Designing an antibody Fv against a PadR domain

The surface this antibody covers is mostly helical, with adjoining loops and a little β-strand, and it mixes exposed tyrosines with polar and charged side chains. It belongs to the transcription regulator PadR N-terminal domain-containing protein of a Candidatus Bathyarchaeota archaeon. All structures and binding effects here are computed predictions, not experimental findings.

The target sequence, possibly one domain of the protein: MKIDRNSNLRVRVIKTFTDILVIKYLKNKPSSSGYQILRYLNETLSIPFSPGTIYNEVYTLERKGFIKSSGNQDCRYYSLTVQGEELLNETVGKKKEIQDIVAEILSK

The starting Fv: VH: EVQLLESGGGLVQPGGSLRLSCAASGFTFSEFLMNWVRQAPGKGLEWVSSILDNDRFTYYADSLKGRFTISRDNSKNTLYLQMNSLRAEDTAVYYCARDNNYVASIWGQGTLVTVSS VL: QSVLTQPPSASGTPGQRVTISCTGTSSNIGAYNLVSWYQQLPGTAPKLLIYGSDRRASGVPNRFSGSKSGTSASLAISGLRSEDFADYYCGTSDSNVGGDVFGGGTRLEIK

Co-folded model of the target and the binder:
Amino acid sequence: MKIDRNSNLRVRVIKTFTDILVIKYLKNKPSSSGYQILRYLNETLSIPFSPGTIYNEVYTLERKGFIKSSGNQDCRYYSLTVQGEELLNETVGKKKEIQDIVAEILSK
Amino acid sequence: EVQLLESGGGLVQPGGSLRLSCAASGFTFSEFLMNWVRQAPGKGLEWVSSILDNDRFTYYADSLKGRFTISRDNSKNTLYLQMNSLRAEDTAVYYCARDNNYVASIWGQGTLVTVSS
Amino acid sequence: QSVLTQPPSASGTPGQRVTISCTGTSSNIGAYNLVSWYQQLPGTAPKLLIYGSDRRASGVPNRFSGSKSGTSASLAISGLRSEDFADYYCGTSDSNVGGDVFGGGTRLEIK
């Protein structure tokens, strides 16, 4: 079952940023369903994100006010809010800080 | 009107095979995650399988041990479940369900599969 | 599959309030805000009542409400009516299963 430890580590690192990945998608593709987000992330990253993982992230982001939705339980579409765009810009702007944190974790 | 209609259930002997179909109408089929959920007589609900847009991203309950295969044909608006090596414990009503945002909001009426000698 | 635990039965009288519990673990209810509740009338397919732990599906009366805390979720039904006689199921995602899990169901009787 543990054939490739590099693939496992890649998946772990990518999933740490699932919130940012959702927000980046919606910046480029507003008014998208949870299914469209899930399909895009699975295809683009070649990672089989479980539906629950992506849908939970979408729900959490909405509760925090970073994305908004319209529709009902059958047809719900999501778009980025101003607060969500600010979070994306802030996170991207902390690229060096994030890299330094990872370097510290991996250091002796 | 959004509609899901399962078919293909019936009586089959242990070790046999059966293919279930679910015909979808009233919505853009390719834009939804689809599920199979089953319910043994007098028992609760059990998730069986889910599929994104094709067979590259499919999900299965561990209890099925590779005996079932979910697939879909978006050009025919049809979801499938191929069931092989059937056992008595697979006896259940099998429901097709449409999922949006992790909500199985639209269900078919189910098709009964009976596995018995 | 991991099992969400529900009481097998519950009862109430017309007009009263009843709650149905759904107890999980850190790998399901503790990890996700995706608890759903379904009503199943005898001989019918399940019908969605609650999604996202506390949102009512379209057309569901506001006397149905959902909540979650820690590793447990609850469905509350106020103003009980005779038509509320049904089986009720909770469901959510589970990170160990890599998919969906359901509770065993609760038969609600109106006395």

Binder residues carry H: for the heavy chain or L: for the light chain, and unprefixed residues belong to the target. Numbering is sequential along each chain and follows no antibody scheme. Each design is made from, and compared with, the best one so far, called the baseline.

1. H:R56A removes a CDR-H2 arginine that forms a salt bridge with E43. The change is expected to improve binding, and it enters the baseline. Alanine makes no lasting contact and a few packing contacts fade elsewhere, but H:E31 gains a salt bridge with R39. The arginine may have cost more than it contributed, perhaps by placing positive charge near R39.

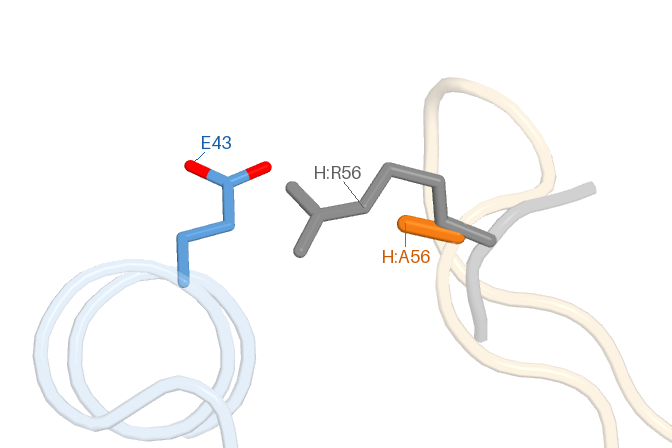
H:R56A beside E43, with the old side chain in gray, the new one in orange and the target in blue. Here and below, any dashes link polar atoms that lie close in one sampled model; only those that persist from model to model count as bonds in the text.

2. H:N101D+H:V103A+H:A104P alters CDR-H3, where the asparagine hydrogen-bonds to Y78, the valine rests against Q73 and the alanine has no regular partner. This variant is predicted to be a stronger binder and becomes the baseline. H:D101 hydrogen-bonds to the backbone of G34 and Y35 and lies against both and Y55, while the other two new residues make no lasting contact. Aspartate suits the exposed amides at the start of a helix, and proline may stiffen the loop, but their contributions cannot be separated.

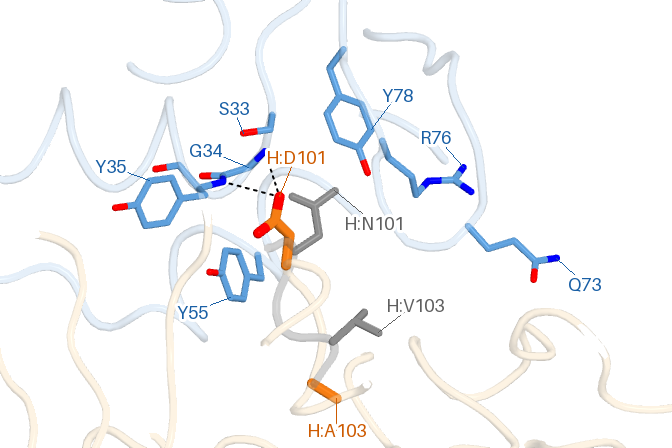
H:N101D and H:V103A with G34, Y35, Y55, Q73 and Y78.

3. H:D53P+L:L34I+L:D54E replaces a CDR-H2 aspartate lying against R39, a CDR-L1 leucine covering G52, Y55 and N56, and a CDR-L2 aspartate grazing R63. With these in place, modelled binding is far worse. Isoleucine keeps the leucine's partners, glutamate brushes Y59 and proline meets Y35, but H:S30 and H:E31 lose their bonds to Y35, Q36 and R39. The proline may displace neighboring CDR-H1, though it is not tested alone.

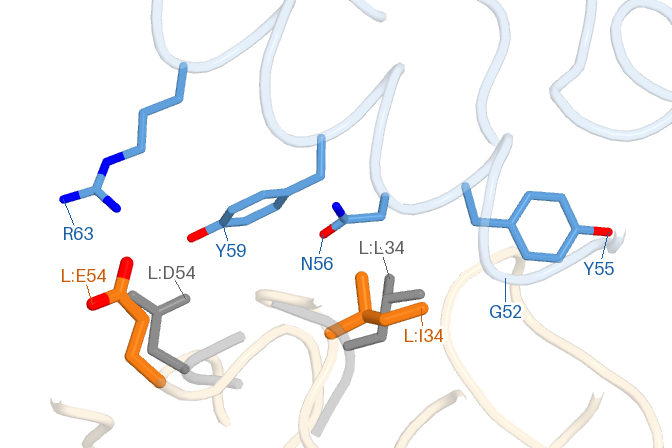
L:L34I and L:D54E with G52, Y55, N56, Y59 and R63.

4. H:F32Y+H:D101G+L:R56G changes the CDR-H1 ring against C75, the aspartate at G34 and Y35, and a CDR-L2 arginine skimming Q73. The combination is expected to weaken binding greatly. Tyrosine makes only glancing contacts, L:G56 holds nothing, and H:G101 offers just a backbone hydrogen bond to Y35. H:S30 and H:E31 again lose their bonds. Removing the carboxylate from the start of the helix is a likely contributor.

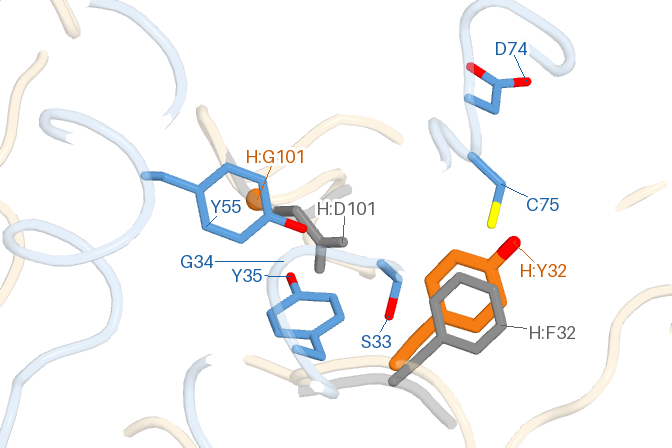
H:D101G and H:F32Y with G34, Y35, Y55, D74 and C75.

5. L:N33K replaces a CDR-L1 asparagine that leans on Y59 and hydrogen-bonds through its backbone to N56. This variant is predicted to be a weaker binder than the baseline. Lysine only grazes N56, and its neighbor L:Y32 lets go of T53. The long, charged side chain probably unsettles the loop, which would explain how a side-chain change costs a backbone bond.

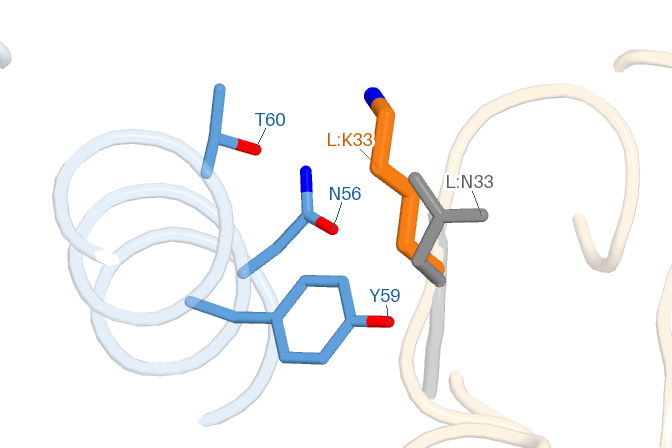
L:N33K with N56, Y59 and T60.

6. L:A57S adds a hydroxyl to a CDR-L2 residue just within reach of Q73. With it in place, modelled binding is about the same, and the baseline stands. Serine touches Q73 as lightly as alanine does, suggesting that this rim position has little use for the hydroxyl.

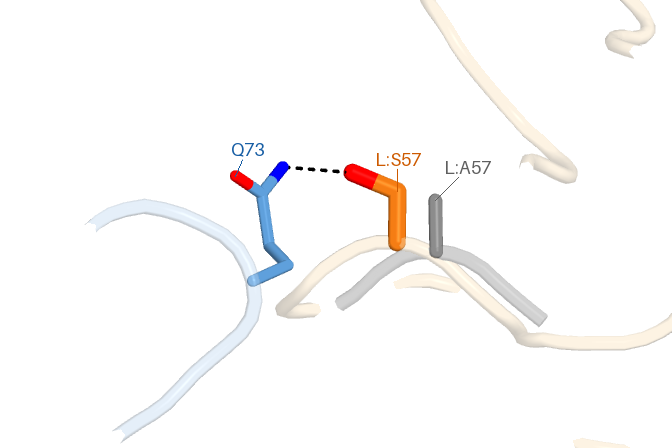
L:A57S beside Q73.

7. L:Y32L+L:Y51V+L:R56K replaces a CDR-L1 tyrosine that covers G52, T53 and N56 and hydrogen-bonds to T53, a framework tyrosine against Q73, and the arginine near Q73. The set is expected to weaken binding greatly. None of the new side chains holds a contact, and L:N33 loses its bond to N56, although L:S93 gains one. The aliphatic replacements probably cannot fill the space the rings leave.

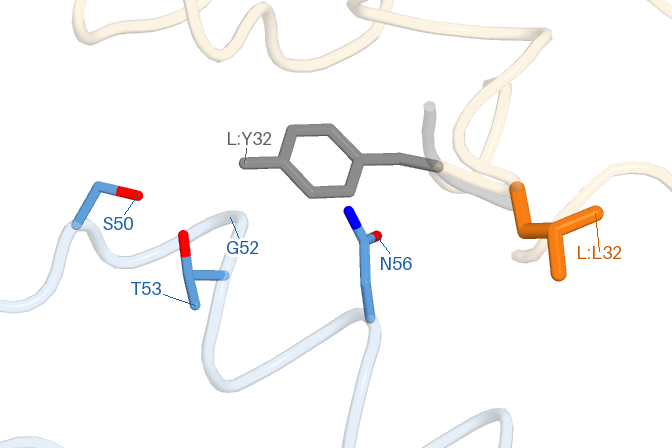
L:Y32L with S50, G52, T53 and N56.

8. H:F32I+H:L33Y+H:F57P changes the ring against C75, a CDR-H1 leucine against Y35 and P51, and a CDR-H2 ring spanning N42, E43 and P48. This variant is predicted to be a much weaker binder. Isoleucine merely brushes Y35, tyrosine keeps only P51 and proline only N42, while H:Y59 loses its hydrogen bond to N42. The fit appears to loosen across the patch, with no single change clearly responsible.

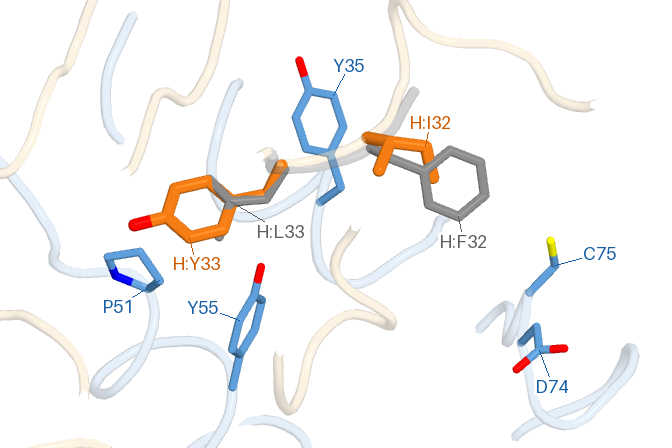
H:L33Y and H:F32I with Y35, P51, Y55, D74 and C75.

9. H:S30M replaces a CDR-H1 serine whose backbone hydrogen-bonds to Y35. With methionine in place, computed binding is essentially unchanged, so serine stays. The same bond persists, presumably because it needs nothing from the serine side chain.

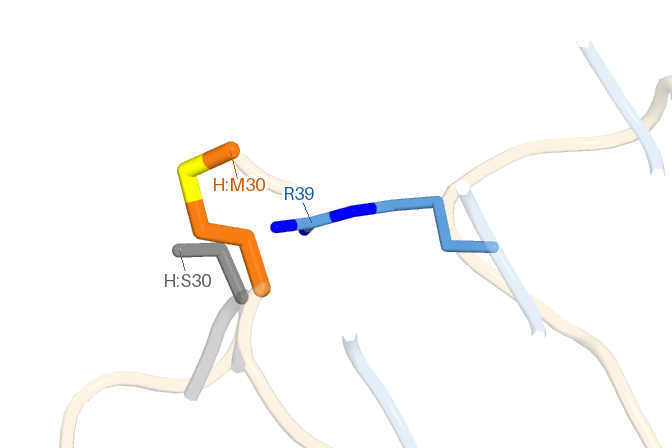
H:S30M beside R39.

10. H:L33V+H:L52M+L:Y32H alters the leucine on Y35 and P51, a CDR-H2 leucine nestled among Y35, L38, R39 and N42, and the tyrosine over G52, T53 and N56. Together they are expected to weaken binding greatly. The antibody can no longer be placed reliably on the target, so there are no new contacts to explain the loss.

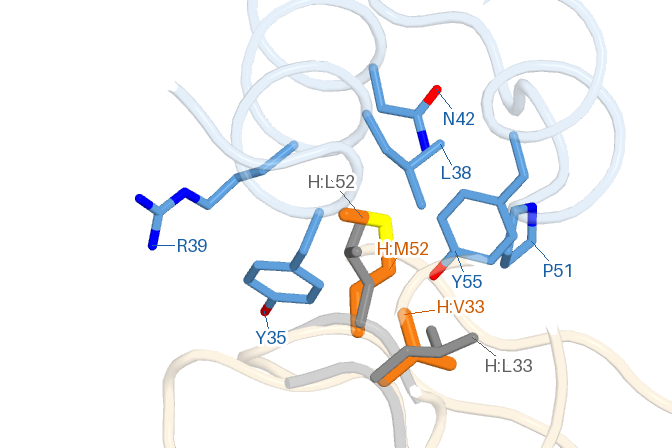
H:L52M and H:L33V with Y35, L38, R39, N42 and P51.

11. H:S30F+H:D101I+H:Y102D changes the serine bonded to Y35, the aspartate at G34 and Y35, and a CDR-H3 tyrosine that rests on Y59 and hydrogen-bonds to Y78. This variant is predicted to be a weaker binder. H:F30 makes backbone bonds to Y35 and R39, but H:I101 shifts to R76 and H:D102 to Y55. The lost CDR-H3 hydrogen bonds are a likely cause, since an isoleucine side chain makes none and aspartate lacks tyrosine's reach.

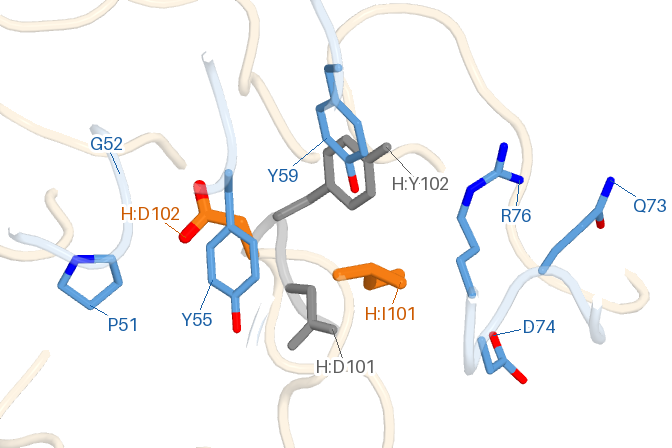
H:D101I and H:Y102D with Y55, Y59 and R76.

12. H:F32Y+H:L33E+H:D101E modifies the ring against C75, puts a charge where leucine meets Y35 and P51, and lengthens the acid at G34 and Y35. With these in place, modelled binding is far worse. No dependable arrangement of the complex emerges, so buried charge and an overlong acid remain guesses at the cause.

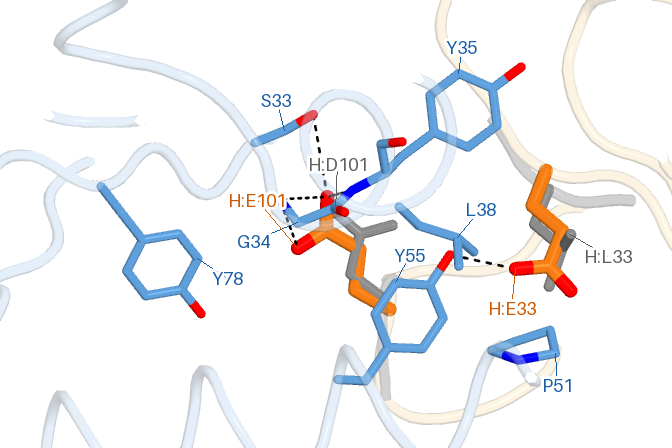
H:D101E and H:L33E with G34, Y35, L38, P51 and Y55.

13. L:Y32L, now alone, removes the ring over G52, T53 and N56 along with its hydrogen bond to T53. It is expected to weaken binding greatly. Leucine scarcely reaches N56, and L:N33 loses both N56 and Y59. This change is enough for a large loss without its companions from design 7, apparently because leucine supplies neither a flat face nor a polar group to seat CDR-L1.

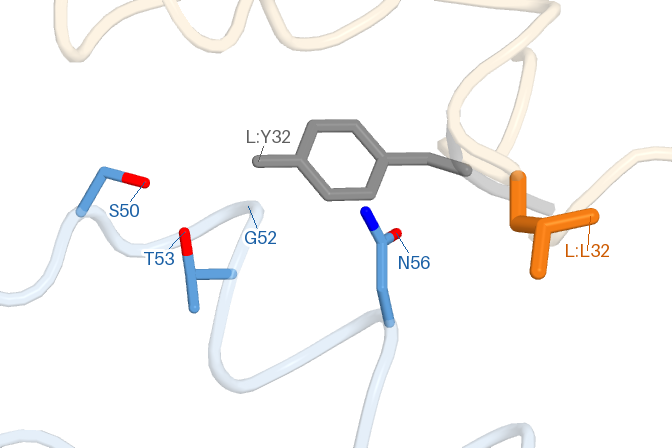
L:Y32L with S50, G52, T53 and N56.

14. L:Y32T+L:Y51H+L:G52E changes that same tyrosine, the framework ring against Q73, and a CDR-L2 glycine grazing Y59. This variant is predicted to bind about as well as the baseline and is not carried forward. Threonine hydrogen-bonds to N56 and histidine to Q73, while glutamate lies against Y59 and forms a salt bridge with R76. These polar contacts may together repay the loss of the tyrosines.

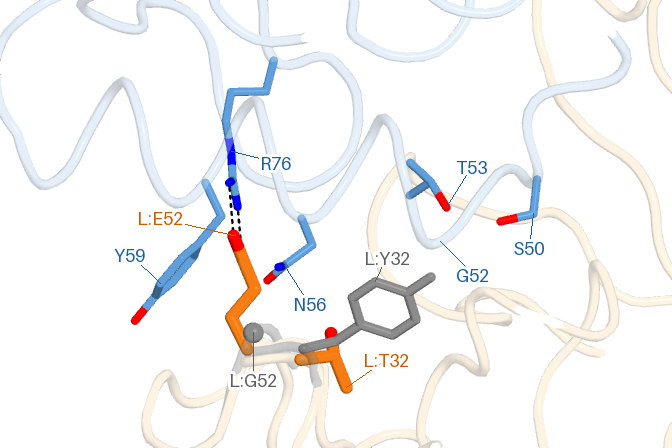
L:Y32T and L:G52E with G52, T53, N56, Y59 and R76.

15. H:L52F enlarges the leucine among Y35, L38, R39 and N42. With phenylalanine in place, computed binding is far worse. The ring touches the same residues, but H:F57 leaves P48 and H:Y59 loses its bond to N42. The added bulk probably pushes these neighbors off the target.

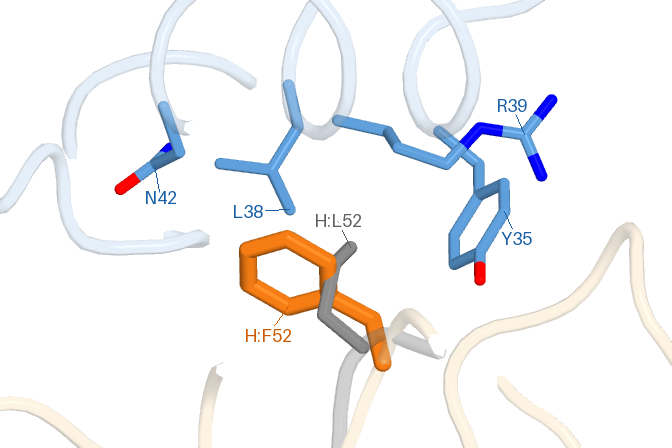
H:L52F with Y35, L38, R39 and N42.

The best overall is design 2, carrying H:R56A+H:N101D+H:V103A+H:A104P. It is predicted to bind far better than the starting Fv, with a confidently modelled interface.

Its sequence: VH: EVQLLESGGGLVQPGGSLRLSCAASGFTFSEFLMNWVRQAPGKGLEWVSSILDNDAFTYYADSLKGRFTISRDNSKNTLYLQMNSLRAEDTAVYYCARDNDYAPSIWGQGTLVTVSS VL: QSVLTQPPSASGTPGQRVTISCTGTSSNIGAYNLVSWYQQLPGTAPKLLIYGSDRRASGVPNRFSGSKSGTSASLAISGLRSEDFADYYCGTSDSNVGGDVFGGGTRLEIK

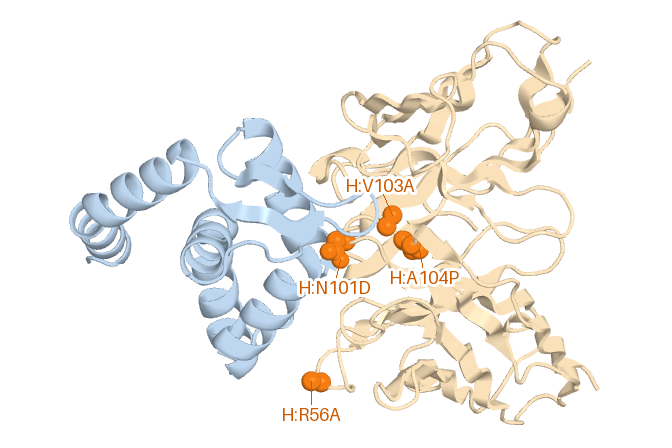
The whole final complex, with the target in pale blue, the binder in pale orange and the side chains that differ from the start as orange spheres.

Against this target, the predictions favor a heavy chain fitted closely to the helix running from G34 to E43. That means aspartate at H:101 for the backbone of G34 and Y35, in a loop with H:A103 and H:P104, and leucines at H:33 and H:52 around Y35. Aromatic H:F57 and H:Y59 cover N42 and the following loop, H:E31 pairs with R39, and alanine is preferred to arginine at H:56.

Along the helix from P51 to R63, the predictions favor tyrosine at L:32 and asparagine at L:33, with L:L34 and H:Y102 completing the packing. Threonine at L:32 is tolerated in the company of other new polar contacts, and the rim accepts methionine at H:30 or serine at L:57 without gain. The clearest things to avoid are an aromatic bulge at H:52, leucine at L:32 and lysine at L:33. Every design that replaces H:L33 or H:D101 is also predicted to bind worse, although that evidence comes only from combined changes.